# Side-chain replacements in a minibinder against an ImpA family protein

Target, an ImpA family type VI secretion system protein from Enterobacteriaceae, possibly a single domain: MSSPESLLTACAASQEERLSLISRANEALSLWDNWLHPFTSGSETGDDPAYDDNFQLMREEINKISGTDSALLCELAQKCLCECARDIRVVTWYVLARLIRDGEKGLSEGLLLLVAMLTRYGQACHPRRPAARKAALEWLNSAKVTDALLLWPGVDSNEAGLTAGAISLLGAAVADWPEAEKPSFAGLCS

Starting design, a 90-residue minibinder: DEAMELIRERLRLADAIEYYLVMSINELEDFIDYLKKRADDGDDDDDEVEIKALEEEVEDYEELLEKMKRLVEELREIRREMRREERRRR

Co-folded model of the target and the binder:
Amino acid sequence: MSSPESLLTACAASQEERLSLISRANEALSLWDNWLHPFTSGSETGDDPAYDDNFQLMREEINKISGTDSALLCELAQKCLCECARDIRVVTWYVLARLIRDGEKGLSEGLLLLVAMLTRYGQACHPRRPAARKAALEWLNSAKVTDALLLWPGVDSNEAGLTAGAISLLGAAVADWPEAEKPSFAGLCS
Amino acid sequence: DEAMELIRERLRLADAIEYYLVMSINELEDFIDYLKKRADDGDDDDDEVEIKALEEEVEDYEELLEKMKRLVEELREIRREMRREERRRR
């Protein structure tokens, strides 16, 4: 179970059901419209947030050995995304924070934010250097994320389907990227 | 079983170190680009000295990154061998 297609198959027996899960995920992308309006001055995706205070506070929180303040991460992610930059690292940390706070519902909604951002802005999202962009996306496979998934084993089948659809759209959003730069989401799919 | 868990823990650490190295190289390369733009404006010869030092640091980080990738592959091979041994015993 190491690909978006394998995950969809596990959630839906028929091709018709699988296409329906993808369609649901597509419709749900509009949840994030208010967070992703293009910036009106300078770059549509903002400037690299490496020195932004909210970004640095998120990085510090993520790097703590224990005790993740998910409410703080959610607040900082919204500020950073809305006021500074469309940044993949911020969204992946937001996914973790929502997973910790809200379980499967938070996971699916956070992944939809990532899909919506990549669909609108593509390779203009930060970080823009291909190796950093790939690593930022693959952080979703990290032990922090996969361990958090194990702590939330109870799954509403409706929310699991939305997660599978979101992961399928995530794979599609990067499908045309050069092979050396294309991320794998195998850890997330398992 | 304890050996498998040790290998998993080592792989988790190696993945975290790889991520750190990639992001550190990215930040250094951004700072190098900034200094090169400033040096092209002809403002400060000290920028050229700093650029060379940072480029050497990037080279060191890239060497560490390559060593980490080789370590990850070695750990994965060890894990594959251990899985094969478990199957033979069953």

The site is largely helical. Target A131, A132, A135, A136 and W139 form a nonpolar patch, with the loop residues R129 and D48 toward one end and A143, K144 and D147 toward the other. The binder lays its first helix across this surface.

All structures and outcomes here are computed predictions, not measurements. Each step modifies the incumbent, the best design so far, and is compared with it.

## Step 1: S to T at position 24

Binder S24, in the first helix, has no stable contact with the target. The replacement underperforms in silico and is dropped. T24 makes no stable contact either, so the interface does not explain the result; threonine's branched side chain may suit the helix less well.

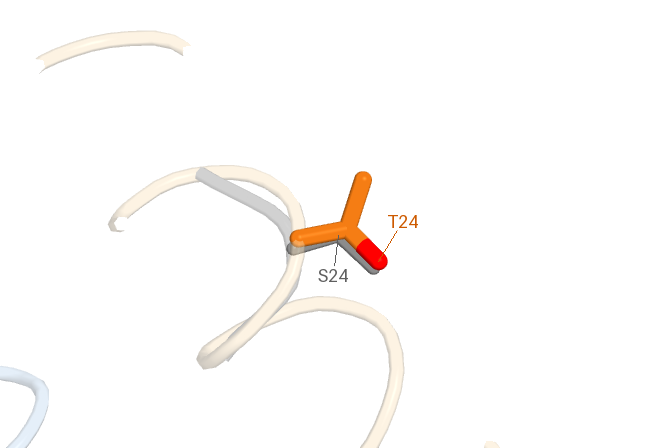
S to T at position 24, with no target residue near enough to draw; close-ups show old side chains in gray, new ones in orange and target residues in blue. Dashes in these pictures mark polar contacts in a single prediction; the discussion ignores those that don't recur across predictions.

## Step 2: M to W at position 23, L to M at position 54

Binder M23 rests against target R89, A132, A135 and A136, while L54, in the second helix, has no lasting target contact. By the model, the pair is less likely to bind. W23 loses A135, M54 stays off the interface, and the binder shifts. A rigid indole may fit here less readily than flexible methionine, but neither replacement is tested alone.

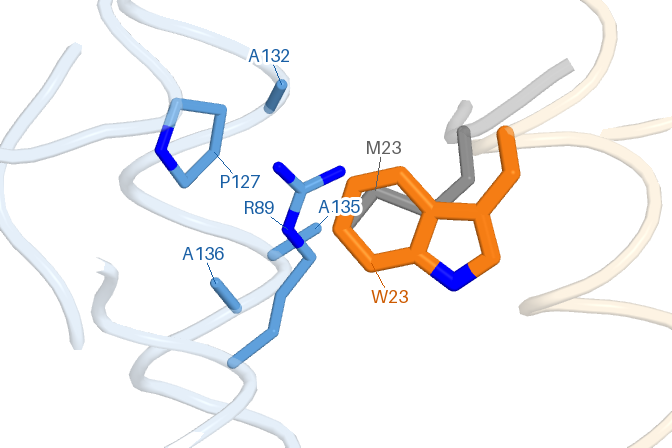
M to W at position 23, with target R89, P127, A132, A135 and A136.

## Step 3: V to I at position 22

Binder V22 lies on target A131, A132 and A135. The variant performs about the same in silico, so valine stays. I22 meets the same alanines, suggesting that the patch tolerates an extra carbon without rewarding it.

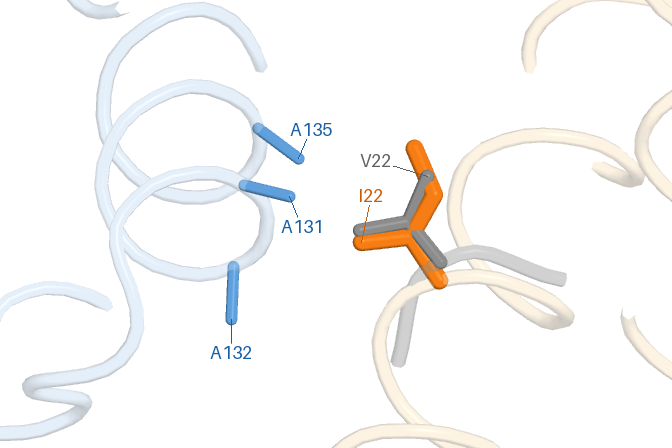
V to I at position 22, with target A131, A132 and A135.

## Step 4: E to R at position 29

Binder E29 engages target R129 through packing, a backbone hydrogen bond and a salt bridge. The model rates the variant less likely to bind. R29 keeps the packing and hydrogen bond but loses the salt bridge. Trading an attractive charge for a like charge is the probable cost.

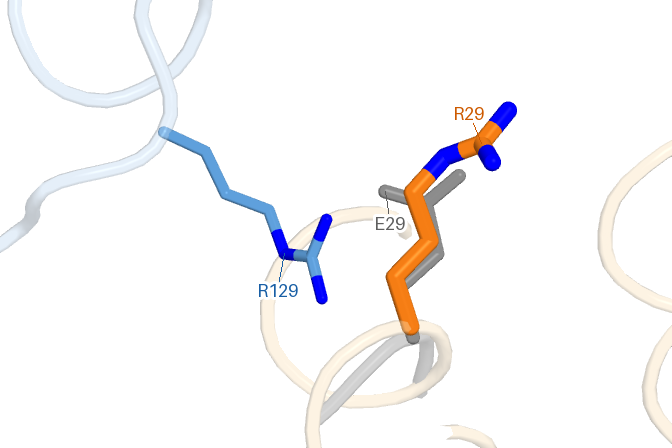
E to R at position 29, with target R129.

## Step 5: Y to K at position 19, E to K at position 29

Binder Y19 packs against target A135 and W139, and E29 pairs with target R129. Together the replacements underperform by a wide margin in silico, and the model cannot place the binder reliably. Losing an aromatic ring on the nonpolar patch and reversing the charge beside R129 could both contribute.

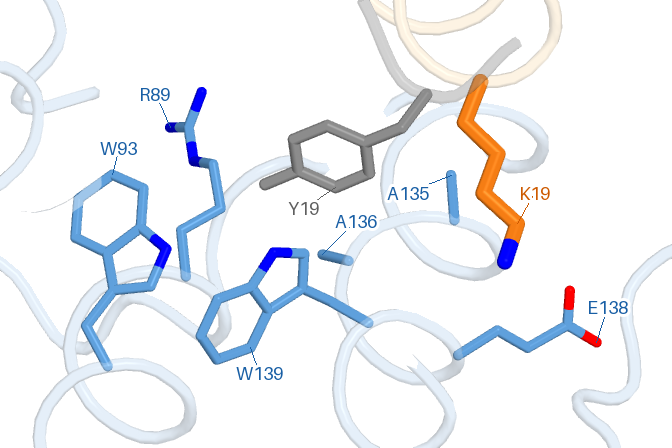
Y to K at position 19, with the variant overlaid on the earlier pose, near target R89, W93, A135, A136 and W139.

## Step 6: D to E at position 30

Binder D30 forms a salt bridge with target R129 while sitting near the like charge of target D48. The result is a computed tie, and aspartate stays. E30 adds packing against both residues but keeps the same mix of attraction and repulsion, which may be why little changes.

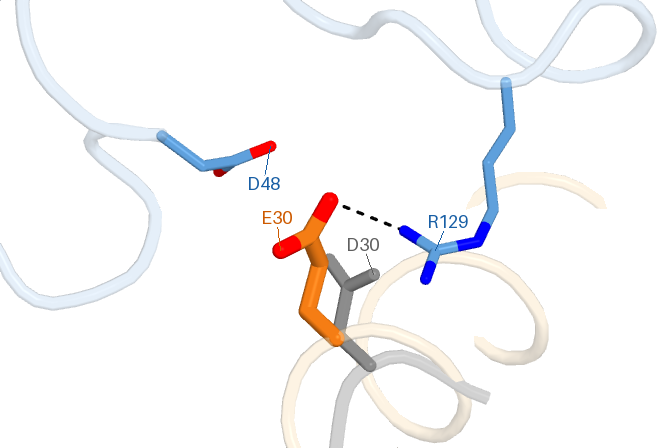
D to E at position 30, with target D48 and R129.

## Step 7: V to I at position 22, N to D at position 26

Binder V22 covers target A131, A132 and A135; N26 hydrogen-bonds to target R129 and touches A132. This combination underperforms in silico. D26 gains a salt bridge to R129 but brings negative charge near target D48, and I22 retains only A135. Since isoleucine alone is neutral in step 3, suspicion falls on the aspartate or on the pairing.

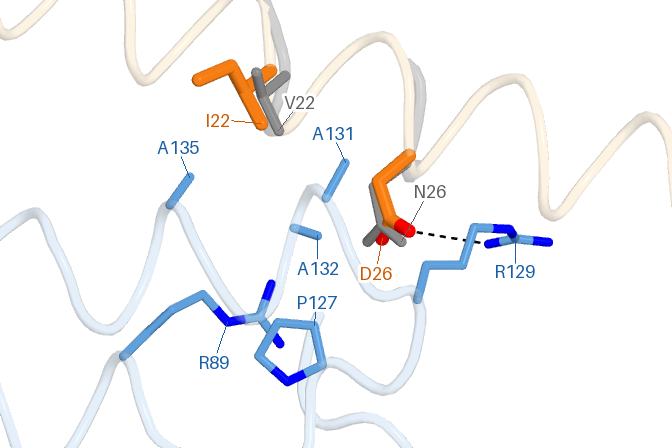
N to D at position 26 and V to I at position 22, with target R89, R129, A131, A132 and A135.

## Step 8: D to Q at position 30

Binder D30 again starts between its partner, target R129, and the repulsive D48. Binding becomes less likely, by the model. Q30 hydrogen-bonds to D48 but gives up the salt bridge. Taken with step 6, this suggests that pairing with R129 is worth more than relieving the repulsion.

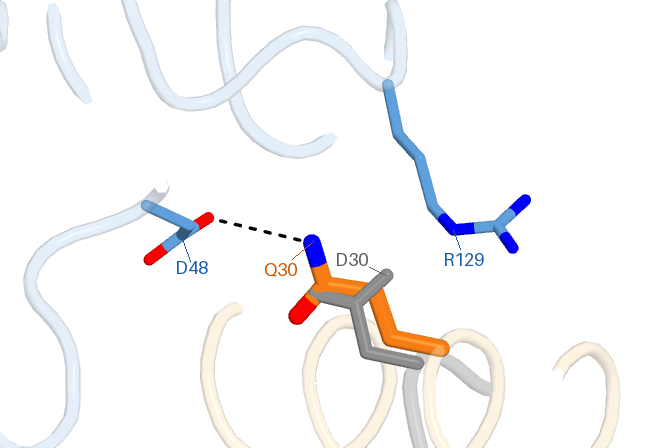
D to Q at position 30, with target D48 and R129.

## Step 9: R to L at position 12

Binder R12 touches target A143 and forms a salt bridge with target D147. The leucine variant outperforms in silico and becomes the incumbent. L12 packs against target A143 and K144, binder L11 joins it on A143, and binder R8 takes over the bridge to D147. Binder Y19 loses A135 and V22 loses A132. Leucine plausibly suits the alanine and the hydrocarbon stem of the lysine, without placing positive charge beside K144.

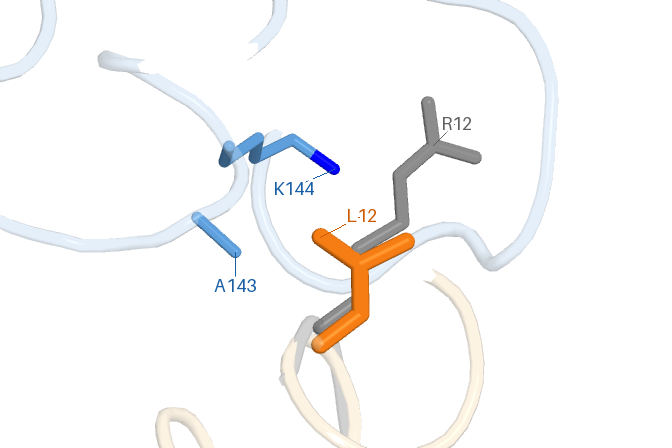
R to L at position 12, with the old binder overlaid on the new pose, beside target A143 and K144.

## Step 10: L to I at position 12

Binder L12 sits against target A143 and K144. The model finds little to separate the two designs, and leucine stays. I12 keeps only K144, so nonpolar character may matter more here than exact shape.

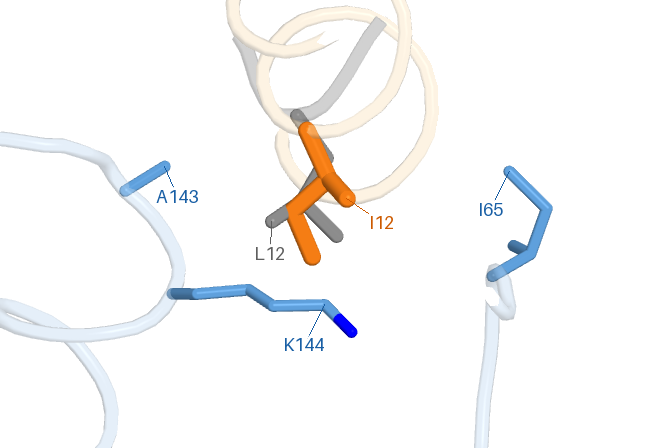
L to I at position 12, with target I65, A143 and K144.

## Step 11: R to H at position 8, Y to H at position 19

Binder R8 packs and pairs with target D147, while Y19 leans on target W139. The double replacement is far less likely to bind, by the model, and yields no trustworthy pose. Histidine is mostly uncharged, shorter than arginine and more polar than tyrosine, so either interaction could suffer.

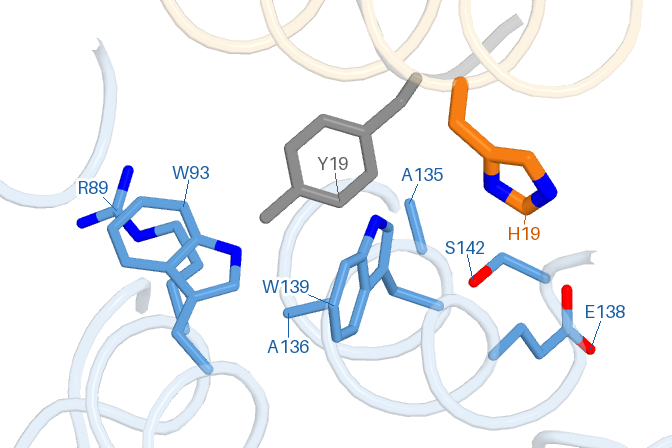
Y to H at position 19, with target R89, W93, A135, A136, W139 and S142.

## Step 12: N to M at position 26, E to H at position 29

Binder N26 now packs against target R129 and A132, and E29 holds its bonds to R129. In silico, the variant underperforms heavily. M26 touches only A132, and H29 loses both the salt bridge and the backbone hydrogen bond. Binder R79, in the second helix, also loses target T146 and D147. A weakened hold on R129 is a plausible cause, though the replacements cannot be separated.

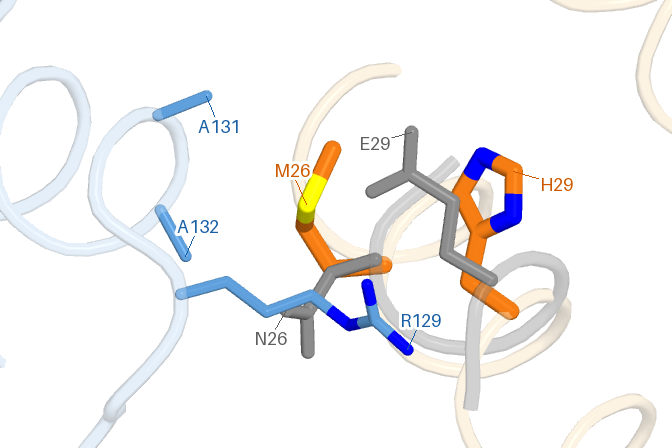
N to M at position 26 and E to H at position 29, with target R129, A131 and A132.

## Step 13: M to L at position 23, E to Y at position 29

Binder M23 contacts target R89, A132 and A136; E29 is paired with target R129. The model judges binding less likely. L23 leaves the alanines for target R59 and W93 while keeping R89, and Y29 preserves the packing and backbone hydrogen bond but not the salt bridge. New contacts from binder Y19 and S24 apparently do not offset these losses and others at L11 and R79.

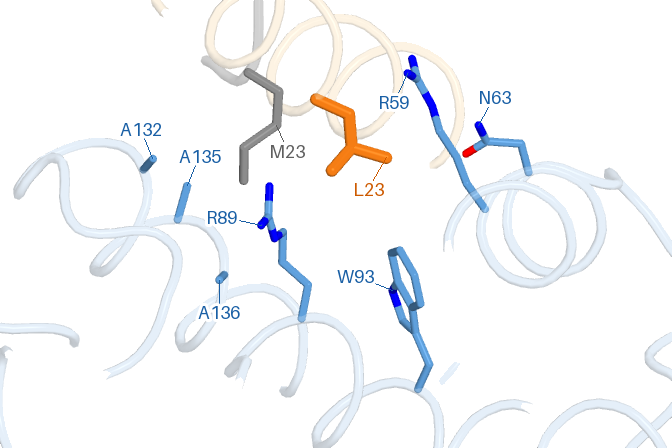
M to L at position 23, with target R59, R89, W93, A132 and A136.

## Step 14: E to K at position 29, R to N at position 83

Binder E29 bridges to target R129, and R83, in the second helix, to target D147. The pair underperforms sharply in silico. K29 merely packs against R129, and N83 makes no stable contact. Removing charge pairs at both ends of the site probably explains the drop, in unknown proportions.

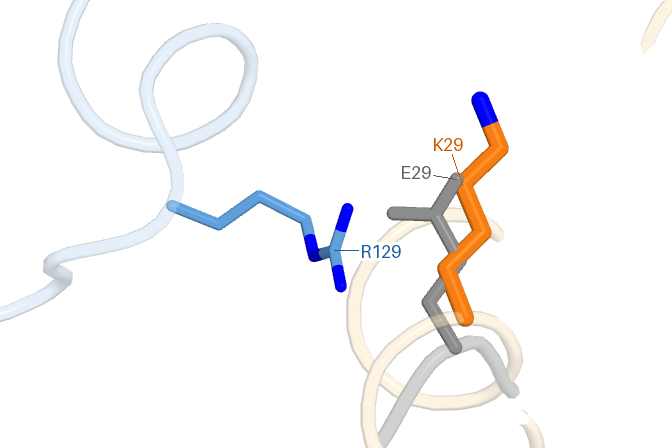
E to K at position 29, with target R129.

## Step 15: E to N at position 29, R to I at position 79

Binder E29 pairs with target R129, while R79 hydrogen-bonds to target T146 and bridges to D147. By the model, this variant is much less likely to bind, and its placement is uncertain. Neither new side chain is charged, so the likely reason resembles that in step 14, this time without a charge reversal.

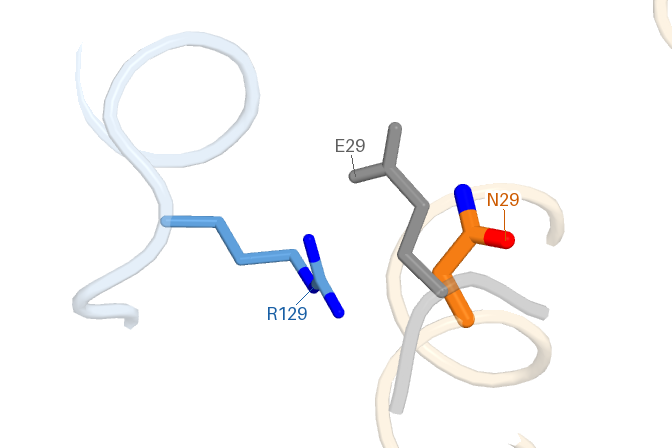
E to N at position 29, with target R129.

## Step 16: Y to Q at position 20

Binder Y20, in the first helix, has no consistent target contact. The variant is level with the incumbent in silico, and tyrosine stays. Q20 only grazes target R59 and N63, consistent with a peripheral position. The R79 hydrogen bond and R83 salt bridge disappear without evident cost.

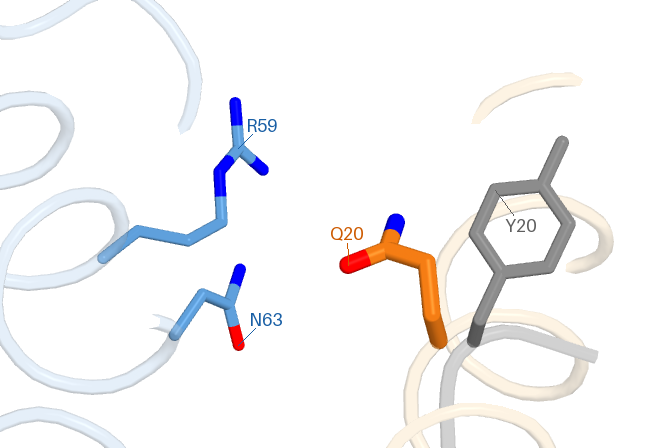
Y to Q at position 20, with target R59 and N63.

## Step 17: L to I at position 11

Binder L11 packs against target A143. Isoleucine underperforms in silico. I11 has no stable target contact, binder D15 loses its packing on S142, and R79 loses T146 and D147. Branching closer to the backbone may deny isoleucine the reach that leucine has here.

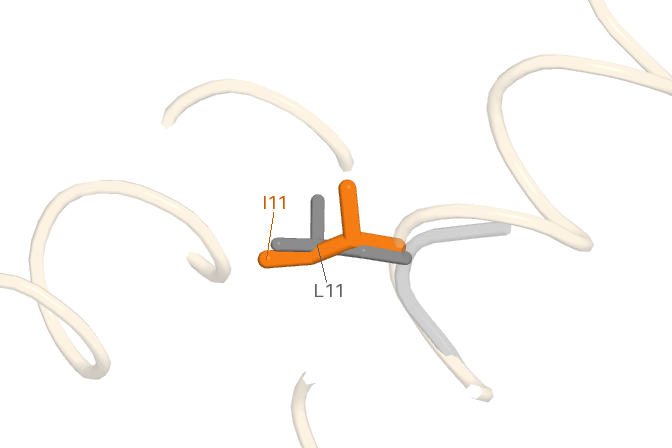
L to I at position 11, with the old binder overlaid on the new pose and no target residue near enough to draw.

## Step 18: D to E at position 15, R to A at position 87

Binder D15 touches target S142 and hydrogen-bonds to the backbone of A143; R87, late in the second helix, has no stable contact. The pair is more likely to bind, by the model, and is carried forward. E15 keeps both interactions and adds packing on A143, while A87 stays off the interface. Binder V22 regains A132, though R8 loses its packing on D147 and R79 its bond to T146. Glutamate's extra methylene may improve the fit, but the gain cannot be assigned to either replacement alone.

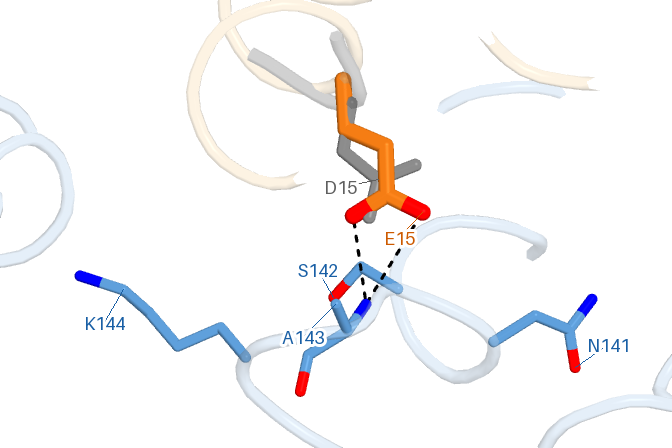
D to E at position 15, with target N141, S142, A143 and K144.

## The final design

The best design carries R to L at position 12, D to E at position 15 and R to A at position 87. It far outperforms the starting design in silico, and its interface is predicted with confidence.

Final sequence: DEAMELIRERLLLAEAIEYYLVMSINELEDFIDYLKKRADDGDDDDDEVEIKALEEEVEDYEELLEKMKRLVEELREIRREMRREEARRR

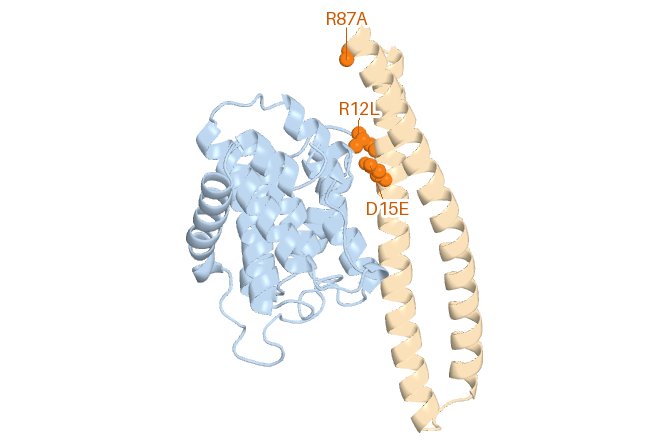
The final complex, with the target in pale blue, the binder in pale orange and side chains that differ from the start as orange spheres.

## What this target wants from a binder

Around target R129, the predictions favor acidic side chains. Binder E29, D30 and D33 all pair with it, although position 33 is untested. Every variant lacking E29 fares worse, and position 30 accepts aspartate or glutamate but suffers with glutamine. Asparagine remains the preferred choice at 26, near target D48, where aspartate and methionine appear only in losing pairs.

On the central patch, the predictions favor nonpolar packing: valine or isoleucine at binder 22, methionine at 23 and tyrosine at 19 against target W139. The evidence for 19 and 23 comes only from paired replacements.

Around target S142 to K144, they favor leucine at binder 11, leucine or isoleucine at 12 and, with less certainty, glutamate at 15. Binder R8, R79 and R83 supply positive charge to target D147, though their individual worth is unresolved.

The model argues against removing negative charge at 29 or 30, stripping salt bridges from both ends of the site, and introducing isoleucine at 11 or threonine at 24.